The target is the bacterial toxin-antitoxin biofilm protein TabA.

Target sequence: MNITSLKTKFPKVYKLIAETDVKALLNGRHDLHDGAYVNVETYITQKRTERRFEAHKKFVDVQMILSGTEIIIVRPVEELKNTVSTPYCADKDIEFYTAPNGGKEHLLKENDALVLFPNEAHMPCVAVEAPQQVHKAVFKLPIEFFA

Starting antibody Fv, numbered sequentially along each chain: VH: QVQLQQSGADLVRPGASVKLSCTASGFNFTFILRHWVKQRPEQGLEWIGRIKPGSGSTKYAPKFQDKATLTADTSSNTAYLQLSSLTSEDTAVYYCGRMFDDGSWGQGTTLTVSS VL: DIVMTQSQKLMSTSVGDRVSITCKASQIVGIDVAWYQQKPGQSPKPLIYLAKNRETGVPDRFTGSGSGTDFTLTINNVQSDDLADYFCLQDHSSSYTFGAGTKLELK

This is the structural model for those sequences.
Amino acid sequence: MNITSLKTKFPKVYKLIAETDVKALLNGRHDLHDGAYVNVETYITQKRTERRFEAHKKFVDVQMILSGTEIIIVRPVEELKNTVSTPYCADKDIEFYTAPNGGKEHLLKENDALVLFPNEAHMPCVAVEAPQQVHKAVFKLPIEFFA
Amino acid sequence: QVQLQQSGADLVRPGASVKLSCTASGFNFTFILRHWVKQRPEQGLEWIGRIKPGSGSTKYAPKFQDKATLTADTSSNTAYLQLSSLTSEDTAVYYCGRMFDDGSWGQGTTLTVSS
Amino acid sequence: DIVMTQSQKLMSTSVGDRVSITCKASQIVGIDVAWYQQKPGQSPKPLIYLAKNRETGVPDRFTGSGSGTDFTLTINNVQSDDLADYFCLQDHSSSYTFGAGTKLELK
């Protein structure tokens, strides 16, 4: 789901994101309200073969590219249940899967965003052509915000 | 919970400048936009502009482009509205706030410009 | 600037009535309209955002509707506590503008 769709489907979430100046945030975790937070990161993208799928149970991700370009590959968690490589860690709210193929590729450039629900496993940080630096904000929004 | 405390009422002469303040109490004030609004008793509400406190980025309504200057000091969690070349038209109540979602607006600052 | 027109400056009503306050934008603003309530001596209080969504704590008797250029705030079963000034706001453009307001009073 793209950010524009949030405006009509989840308007409270849209307004929170629209009123947050993510480009002013230093790298690291920044708490918002009611358990929501933003992680700001800078990293070098990698080949698909070097990445794993991940999914979350407690939070919805809104991943926003602040600079650079990356591919995020998305597929249903249901398709990955026999590929778990790191079991769910409640403290970090994450499960990892190793799957060499499948999924829908999303090319994200500066100012693009992607909304990722718990049933959507995603493989972020994938290089387009070659490794490049990406600066990214990830809103972590409790699933209760989407009820 | 974010709360916004505005500076007290002020009486100033025409031609002077004034700097009104708006201090947040709450966590992570720096990256939430601040909006400023002017209200005269018989002329309703006018949006002056907004500031992104972390970056200092501003936008102004055209009417206030040459009248108002918005600044912020993230170390004190305070946003400022400076008004220059004051006239009687600047006599108003000035509010700072977040325009939506959490309902946080300051209590307002009454500015009187009188000779 | 986008002009927001509230054609009624004053509306008289009775407790229990249904009241509709209108706001017309001079240009298409999509759903980028908010409604504010202001009681005497108080700061403006947000009621509705993105045309139809109630802010936290706003009673469900307040309903927003509309898109494009025509917007309505409806108050069902008016209470004495609802007597206030009501303002629409567009945040579609880079320069936000308020309507002139509608005062709601008891007959």

All structures and changes in binding described here are computed predictions, not measurements.

The first mutant changes heavy Phe31 to Pro in CDR-H1 and heavy Gly54 to Leu in CDR-H2. The starting design has no reliable placement on TabA, so the old contacts are unknown. The pair seems to help predicted binding greatly, and the mutant becomes the incumbent. Heavy Pro31 makes a backbone-to-backbone hydrogen bond with target Asp21 and rests on target Leu25, while heavy Leu54 covers target Asp21, Ala24 and Leu25. Proline may steady the loop while leucine buries a nonpolar patch, though their effects cannot be separated.

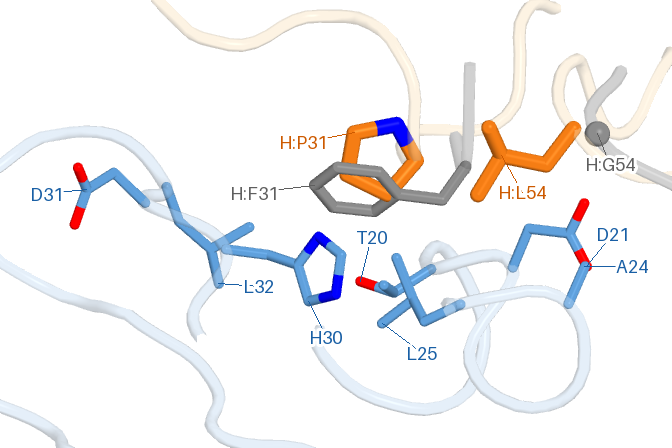
Heavy Phe31 to Pro and Gly54 to Leu near target Asp21, Ala24 and Leu25, with old side chains gray, new ones orange and target residues blue. Dashes in these pictures mark polar contacts in a single prediction; some don't hold up in repeat predictions, and the text doesn't count them.

The next mutant changes heavy Asp101 to Val in CDR-H3, where the aspartate lies near the like-charged target Asp34. Relative to the incumbent, it is predicted to bind better, and the edit is kept. Valine packs against target Lys12, probably replacing repulsion with a useful nonpolar contact.

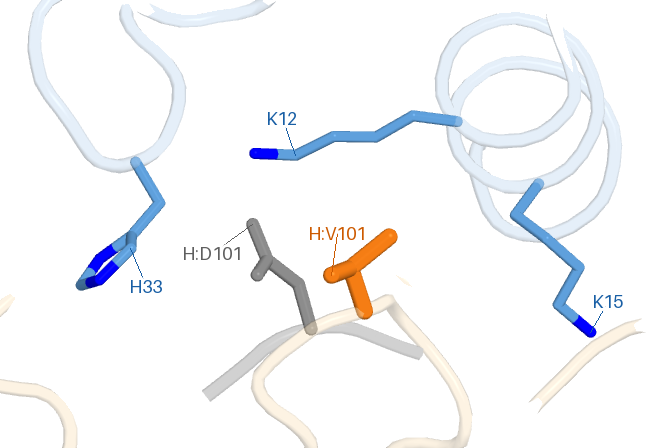
Heavy Asp101 to Val with target Lys12, Lys15 and His33.

Heavy Lys52 to Arg and heavy Phe100 to Glu alter residues that lie against target Asp21 and Lys15, respectively. The prediction is a probable large impairment, and the incumbent stays. The mutant cannot be placed with confidence, so no contacts explain the loss or implicate either edit individually.

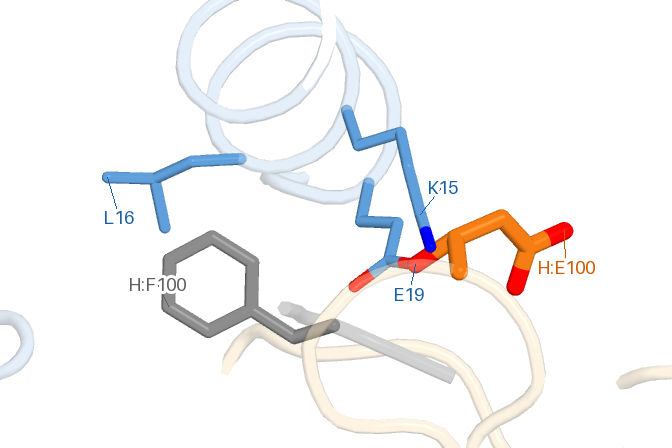
Heavy Phe100 to Glu with target Lys15, Leu16 and Glu19.

Heavy Phe27 to Thr and heavy Phe29 to His replace CDR-H1 rings that touch target His33 and Leu32, respectively. With these edits the complex is expected to be far less stable, and they are dropped. Neither new residue holds a contact, although heavy Val101 now meets target His33 and light Thr56 hydrogen-bonds to target Lys12. Lost aromatic packing or a reshaped loop could be responsible.

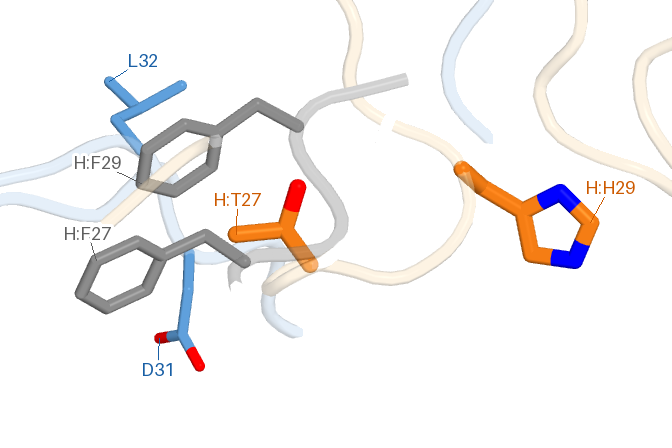
Heavy Phe27 to Thr and Phe29 to His near target Asp31 and Leu32, with the old binder laid onto the new pose.

Another mutant combines heavy Phe27 to Gly, heavy Leu54 to Thr and light Tyr49 to His. The phenylalanine touches target His33, the leucine target Ala24 and Leu25, and the framework tyrosine target Pro11, Lys12 and Lys15. The combination seems to hurt modelled binding badly and is set aside. Heavy Gly27 loses contact, heavy Thr54 only grazes its patch, and light His49 no longer reaches target Lys15. Thinner packing across these sites probably outweighs a new hydrogen bond from light Thr56 to target Lys12.

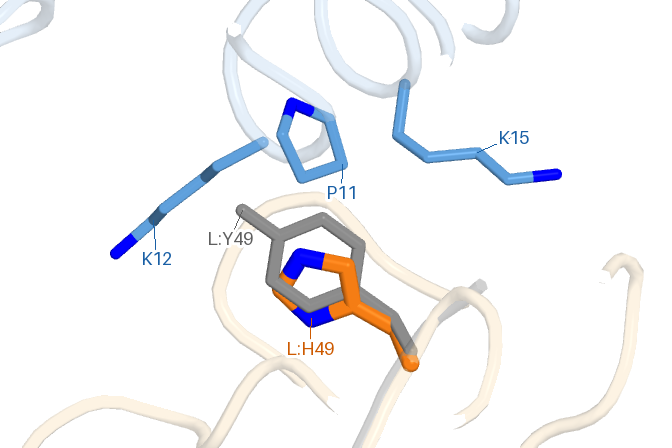
Light Tyr49 to His with target Pro11, Lys12 and Lys15.

Heavy Phe100 to Glu returns, now with heavy Asp102 to Gly and, in CDR-L3, light Asp91 to Glu. Beforehand, heavy Phe100 leans on target Lys15, light Asp91 forms a salt bridge with that lysine, and heavy Asp102 sits near target Asp34. The mutant is a better predicted binder than the incumbent and replaces it. Heavy Glu100 packs against target Leu16, Glu19 and His33 and hydrogen-bonds to the histidine. Light Glu91 keeps the salt bridge, and heavy Gly102 has no lasting contact. The new bond and reduced repulsion may both contribute. Heavy Glu100 also appeared in a mutant that fared much worse, so the accompanying edits evidently matter.

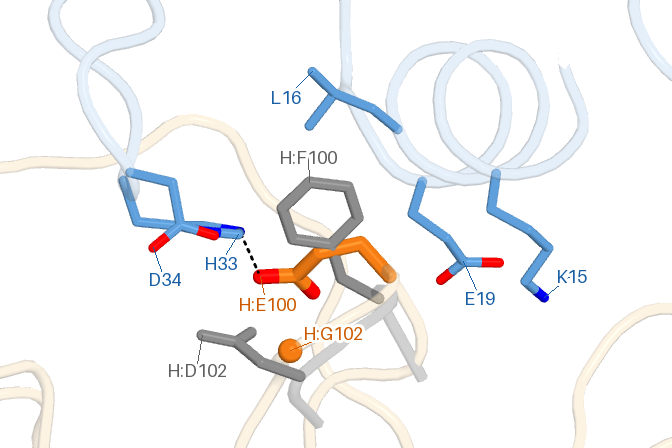
Heavy Phe100 to Glu and Asp102 to Gly with target Lys15, Leu16, Glu19, His33 and Asp34.

Next come heavy Glu100 to Tyr, heavy Val101 to Pro and light Tyr96 to Trp. The glutamate holds the contacts just described, the valine touches target Lys12 and Lys15, and light Tyr96 brushes target Glu19. The computed verdict is a probable impairment, so none is kept. Heavy Tyr100 retains target Leu16 and Glu19 but loses His33, and heavy Pro101 leaves the lysines, only skimming target Leu16. Light Trp96 adds no contact, and light Leu50 parts from target Lys7. The loosened CDR-H3 contacts are a likely cause.

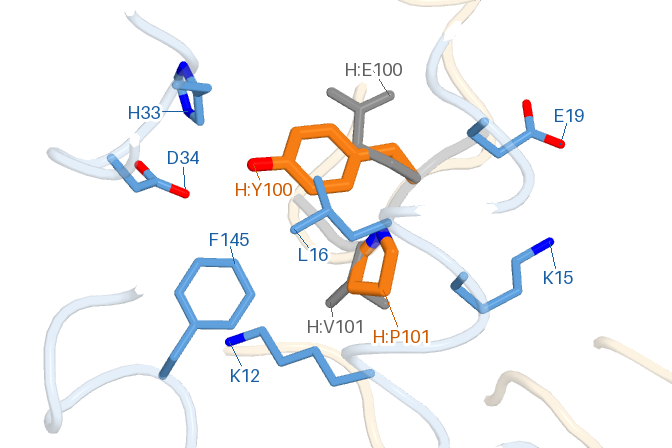
Heavy Glu100 to Tyr and Val101 to Pro with target Lys12, Lys15, Leu16, Glu19 and His33.

Heavy Ile32 to Thr and heavy Leu33 to Asp accompany light Leu50 to Arg in CDR-L2. Heavy Ile32 touches target Thr20, heavy Leu33 lies along target Glu19 to Asp21 with a backbone bond to Glu19, and light Leu50 meets target Lys7, Pro11 and Lys15. Assuming the binder acquires these edits, the modelled complex is far less stable, so the incumbent stands. No dependable pose emerges. Repulsion is a plausible reason, since the aspartate would sit among acids and the arginine among lysines.

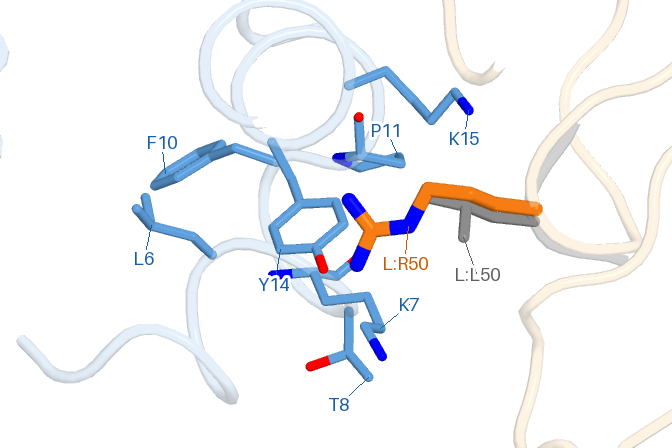
Light Leu50 to Arg near target Lys7, Pro11 and Lys15, with the mutant laid onto the incumbent's pose.

The following mutant changes heavy Pro53 to Lys, heavy Ser55 to His and light Leu50 to Thr. The proline has no persistent contact, the serine hydrogen-bonds to target Asp21 through backbone and side chain, and the leucine spans target Lys7, Pro11 and Lys15. The edits seem to hurt predicted binding severely and are discarded. Heavy Lys53 scarcely reaches the target, heavy His55 loses the bonds, and light Thr50 keeps only target Pro11. Heavy Leu33, Leu54 and Glu100 also shed some packing, which suggests that the whole interface loosens.

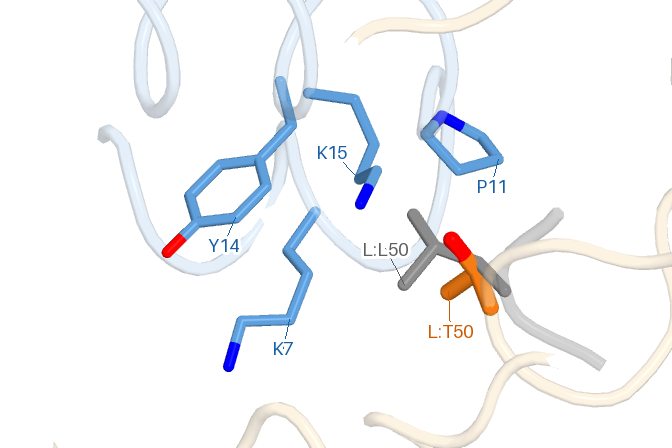
Light Leu50 to Thr with target Lys7, Pro11, Tyr14 and Lys15.

Heavy Ile32 to Val, heavy Leu33 to His and heavy Leu54 to Val edit residues that together cover target Glu19 to Asp21, Ala24 and Leu25. The mutant is predicted to be a roughly equivalent binder, and the incumbent remains. Heavy Val32 shifts to target Glu19, and heavy His33 preserves the leucine's contacts. Heavy Val54 keeps its patch and adds packing and a backbone bond to target Asp21, while the heavy Val101 backbone bonds to target His33. These positions appear to tolerate substitutions that preserve the main contacts, and extra hydrogen bonds need not bring a gain.

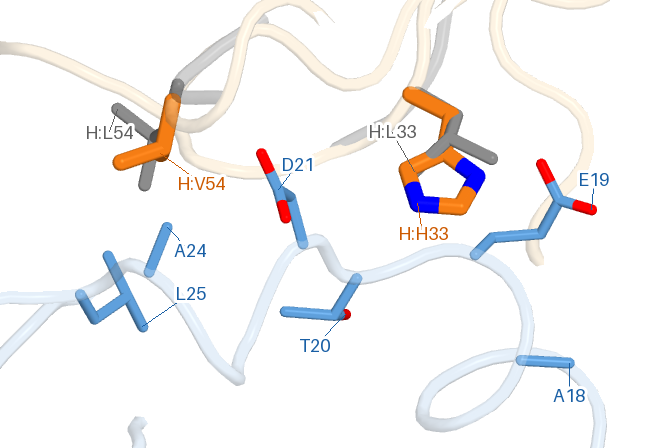
Heavy Leu33 to His and Leu54 to Val with target Glu19, Thr20, Asp21, Ala24 and Leu25.

Heavy Phe29 to Ser is tried with heavy Leu33 to Ala and heavy Lys52 to Arg. The phenylalanine now has no stable contact, the leucine lies along target Glu19 to Asp21, and the lysine rests on target Asp21. The prediction is a probable improvement, and all three edits carry forward. Heavy Ser29 stays out of contact, heavy Ala33 gives up packing but keeps its backbone bond, and heavy Ile32 gains target Glu19. Heavy Arg52 still meets target Asp21 and adds a hydrogen bond to the backbone of target Ala18. The smaller alanine may make room for the arginine, which earlier appeared in a losing mutant, but no edit is isolated.

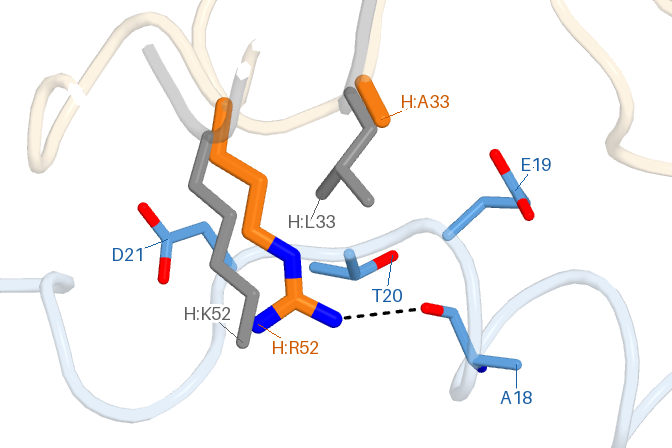
Heavy Leu33 to Ala and Lys52 to Arg with target Ala18, Glu19, Thr20 and Asp21.

Heavy Asn28 to Asp changes a CDR-H1 residue in glancing contact with target Asp31. With this edit the complex is expected to be less stable, so asparagine stays. The glancing contact persists, but heavy Arg98 and Glu100 lose their hydrogen bonds to target His33, which bonds to the heavy Gly102 backbone instead. Repulsion from target Asp31 may disturb this edge of the interface.

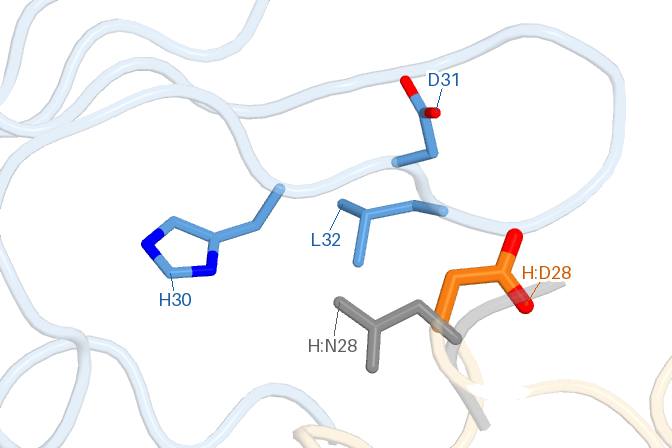
Heavy Asn28 to Asp with target His30, Asp31 and Leu32.

Light Tyr49 to Ser replaces the ring lying across target Pro11, Lys12 and Lys15. The change seems to hurt predicted binding and is not adopted. Serine makes no sustained contact, probably because it is too short to reach the target helix.

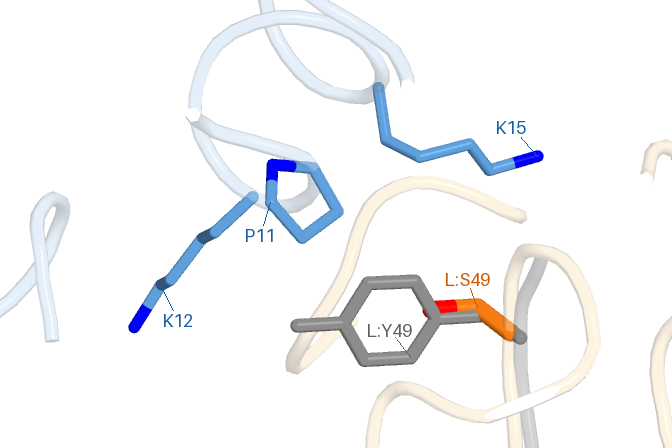
Light Tyr49 to Ser with target Pro11, Lys12 and Lys15.

Heavy Arg52 to Ser joins light Ile31 to Val and light Tyr49 to Arg. The old arginine engages target Ala18 and Asp21, the CDR-L1 isoleucine touches target Lys7, and the tyrosine covers target Pro11, Lys12 and Lys15. The mutant is a far poorer predicted binder than the incumbent, which is retained. Without a trustworthy pose the cause is uncertain, though a lost hydrogen bond and a positive charge beside the target's lysines are both candidates.

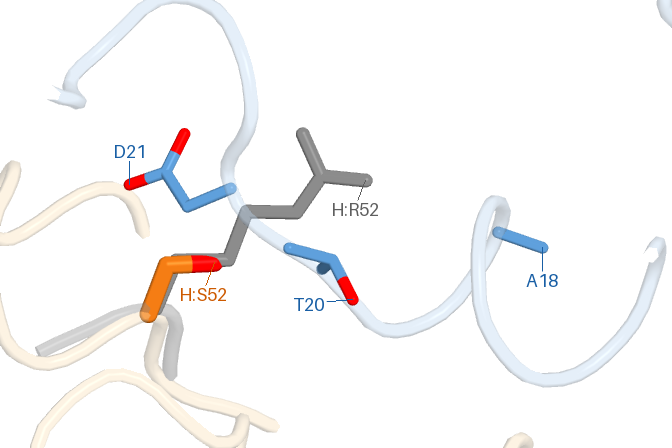
Heavy Arg52 to Ser near target Ala18, Thr20 and Asp21, with the mutant laid onto the incumbent's pose.

The best design carries heavy Ser29, Pro31, Ala33, Arg52, Leu54, Glu100, Val101 and Gly102 with light Glu91. Its modelled interface is confident, and it is predicted to bind far better than the start.

Final sequence: VH: QVQLQQSGADLVRPGASVKLSCTASGFNSTPIARHWVKQRPEQGLEWIGRIRPLSGSTKYAPKFQDKATLTADTSSNTAYLQLSSLTSEDTAVYYCGRMEVGGSWGQGTTLTVSS VL: DIVMTQSQKLMSTSVGDRVSITCKASQIVGIDVAWYQQKPGQSPKPLIYLAKNRETGVPDRFTGSGSGTDFTLTINNVQSDDLADYFCLQEHSSSYTFGAGTKLELK

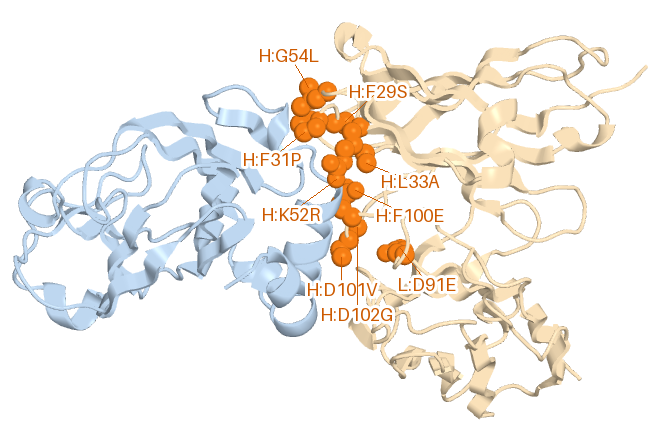
The final complex, with TabA pale blue, the binder pale orange and side chains that differ from the start as orange spheres.

The predictions favor a binder that holds target Ala18 to Asp21 through hydrogen bonds from the backbone of heavy Pro31 and Ala33 and from heavy His35, Arg52 and Ser55. The side chain at heavy 33 can vary, while heavy 54 suits leucine or valine over target Ala24 and Leu25. Target His33 is best served by polar partners at heavy Arg98 and Glu100. The lysine-rich target helix favors nonpolar or aromatic packing from heavy Val101 and light Ile31, Tyr49 and Leu50, with acids at light 32 and 91 pairing with target Lys7 and Lys15.

The predictions disfavor acids near target Asp31 and Asp34 and a small residue at light 49. On the weaker evidence of combined edits, they also disfavor arginine at light 49 or 50, aspartate at heavy 33, and replacing heavy Phe27 or Ser55.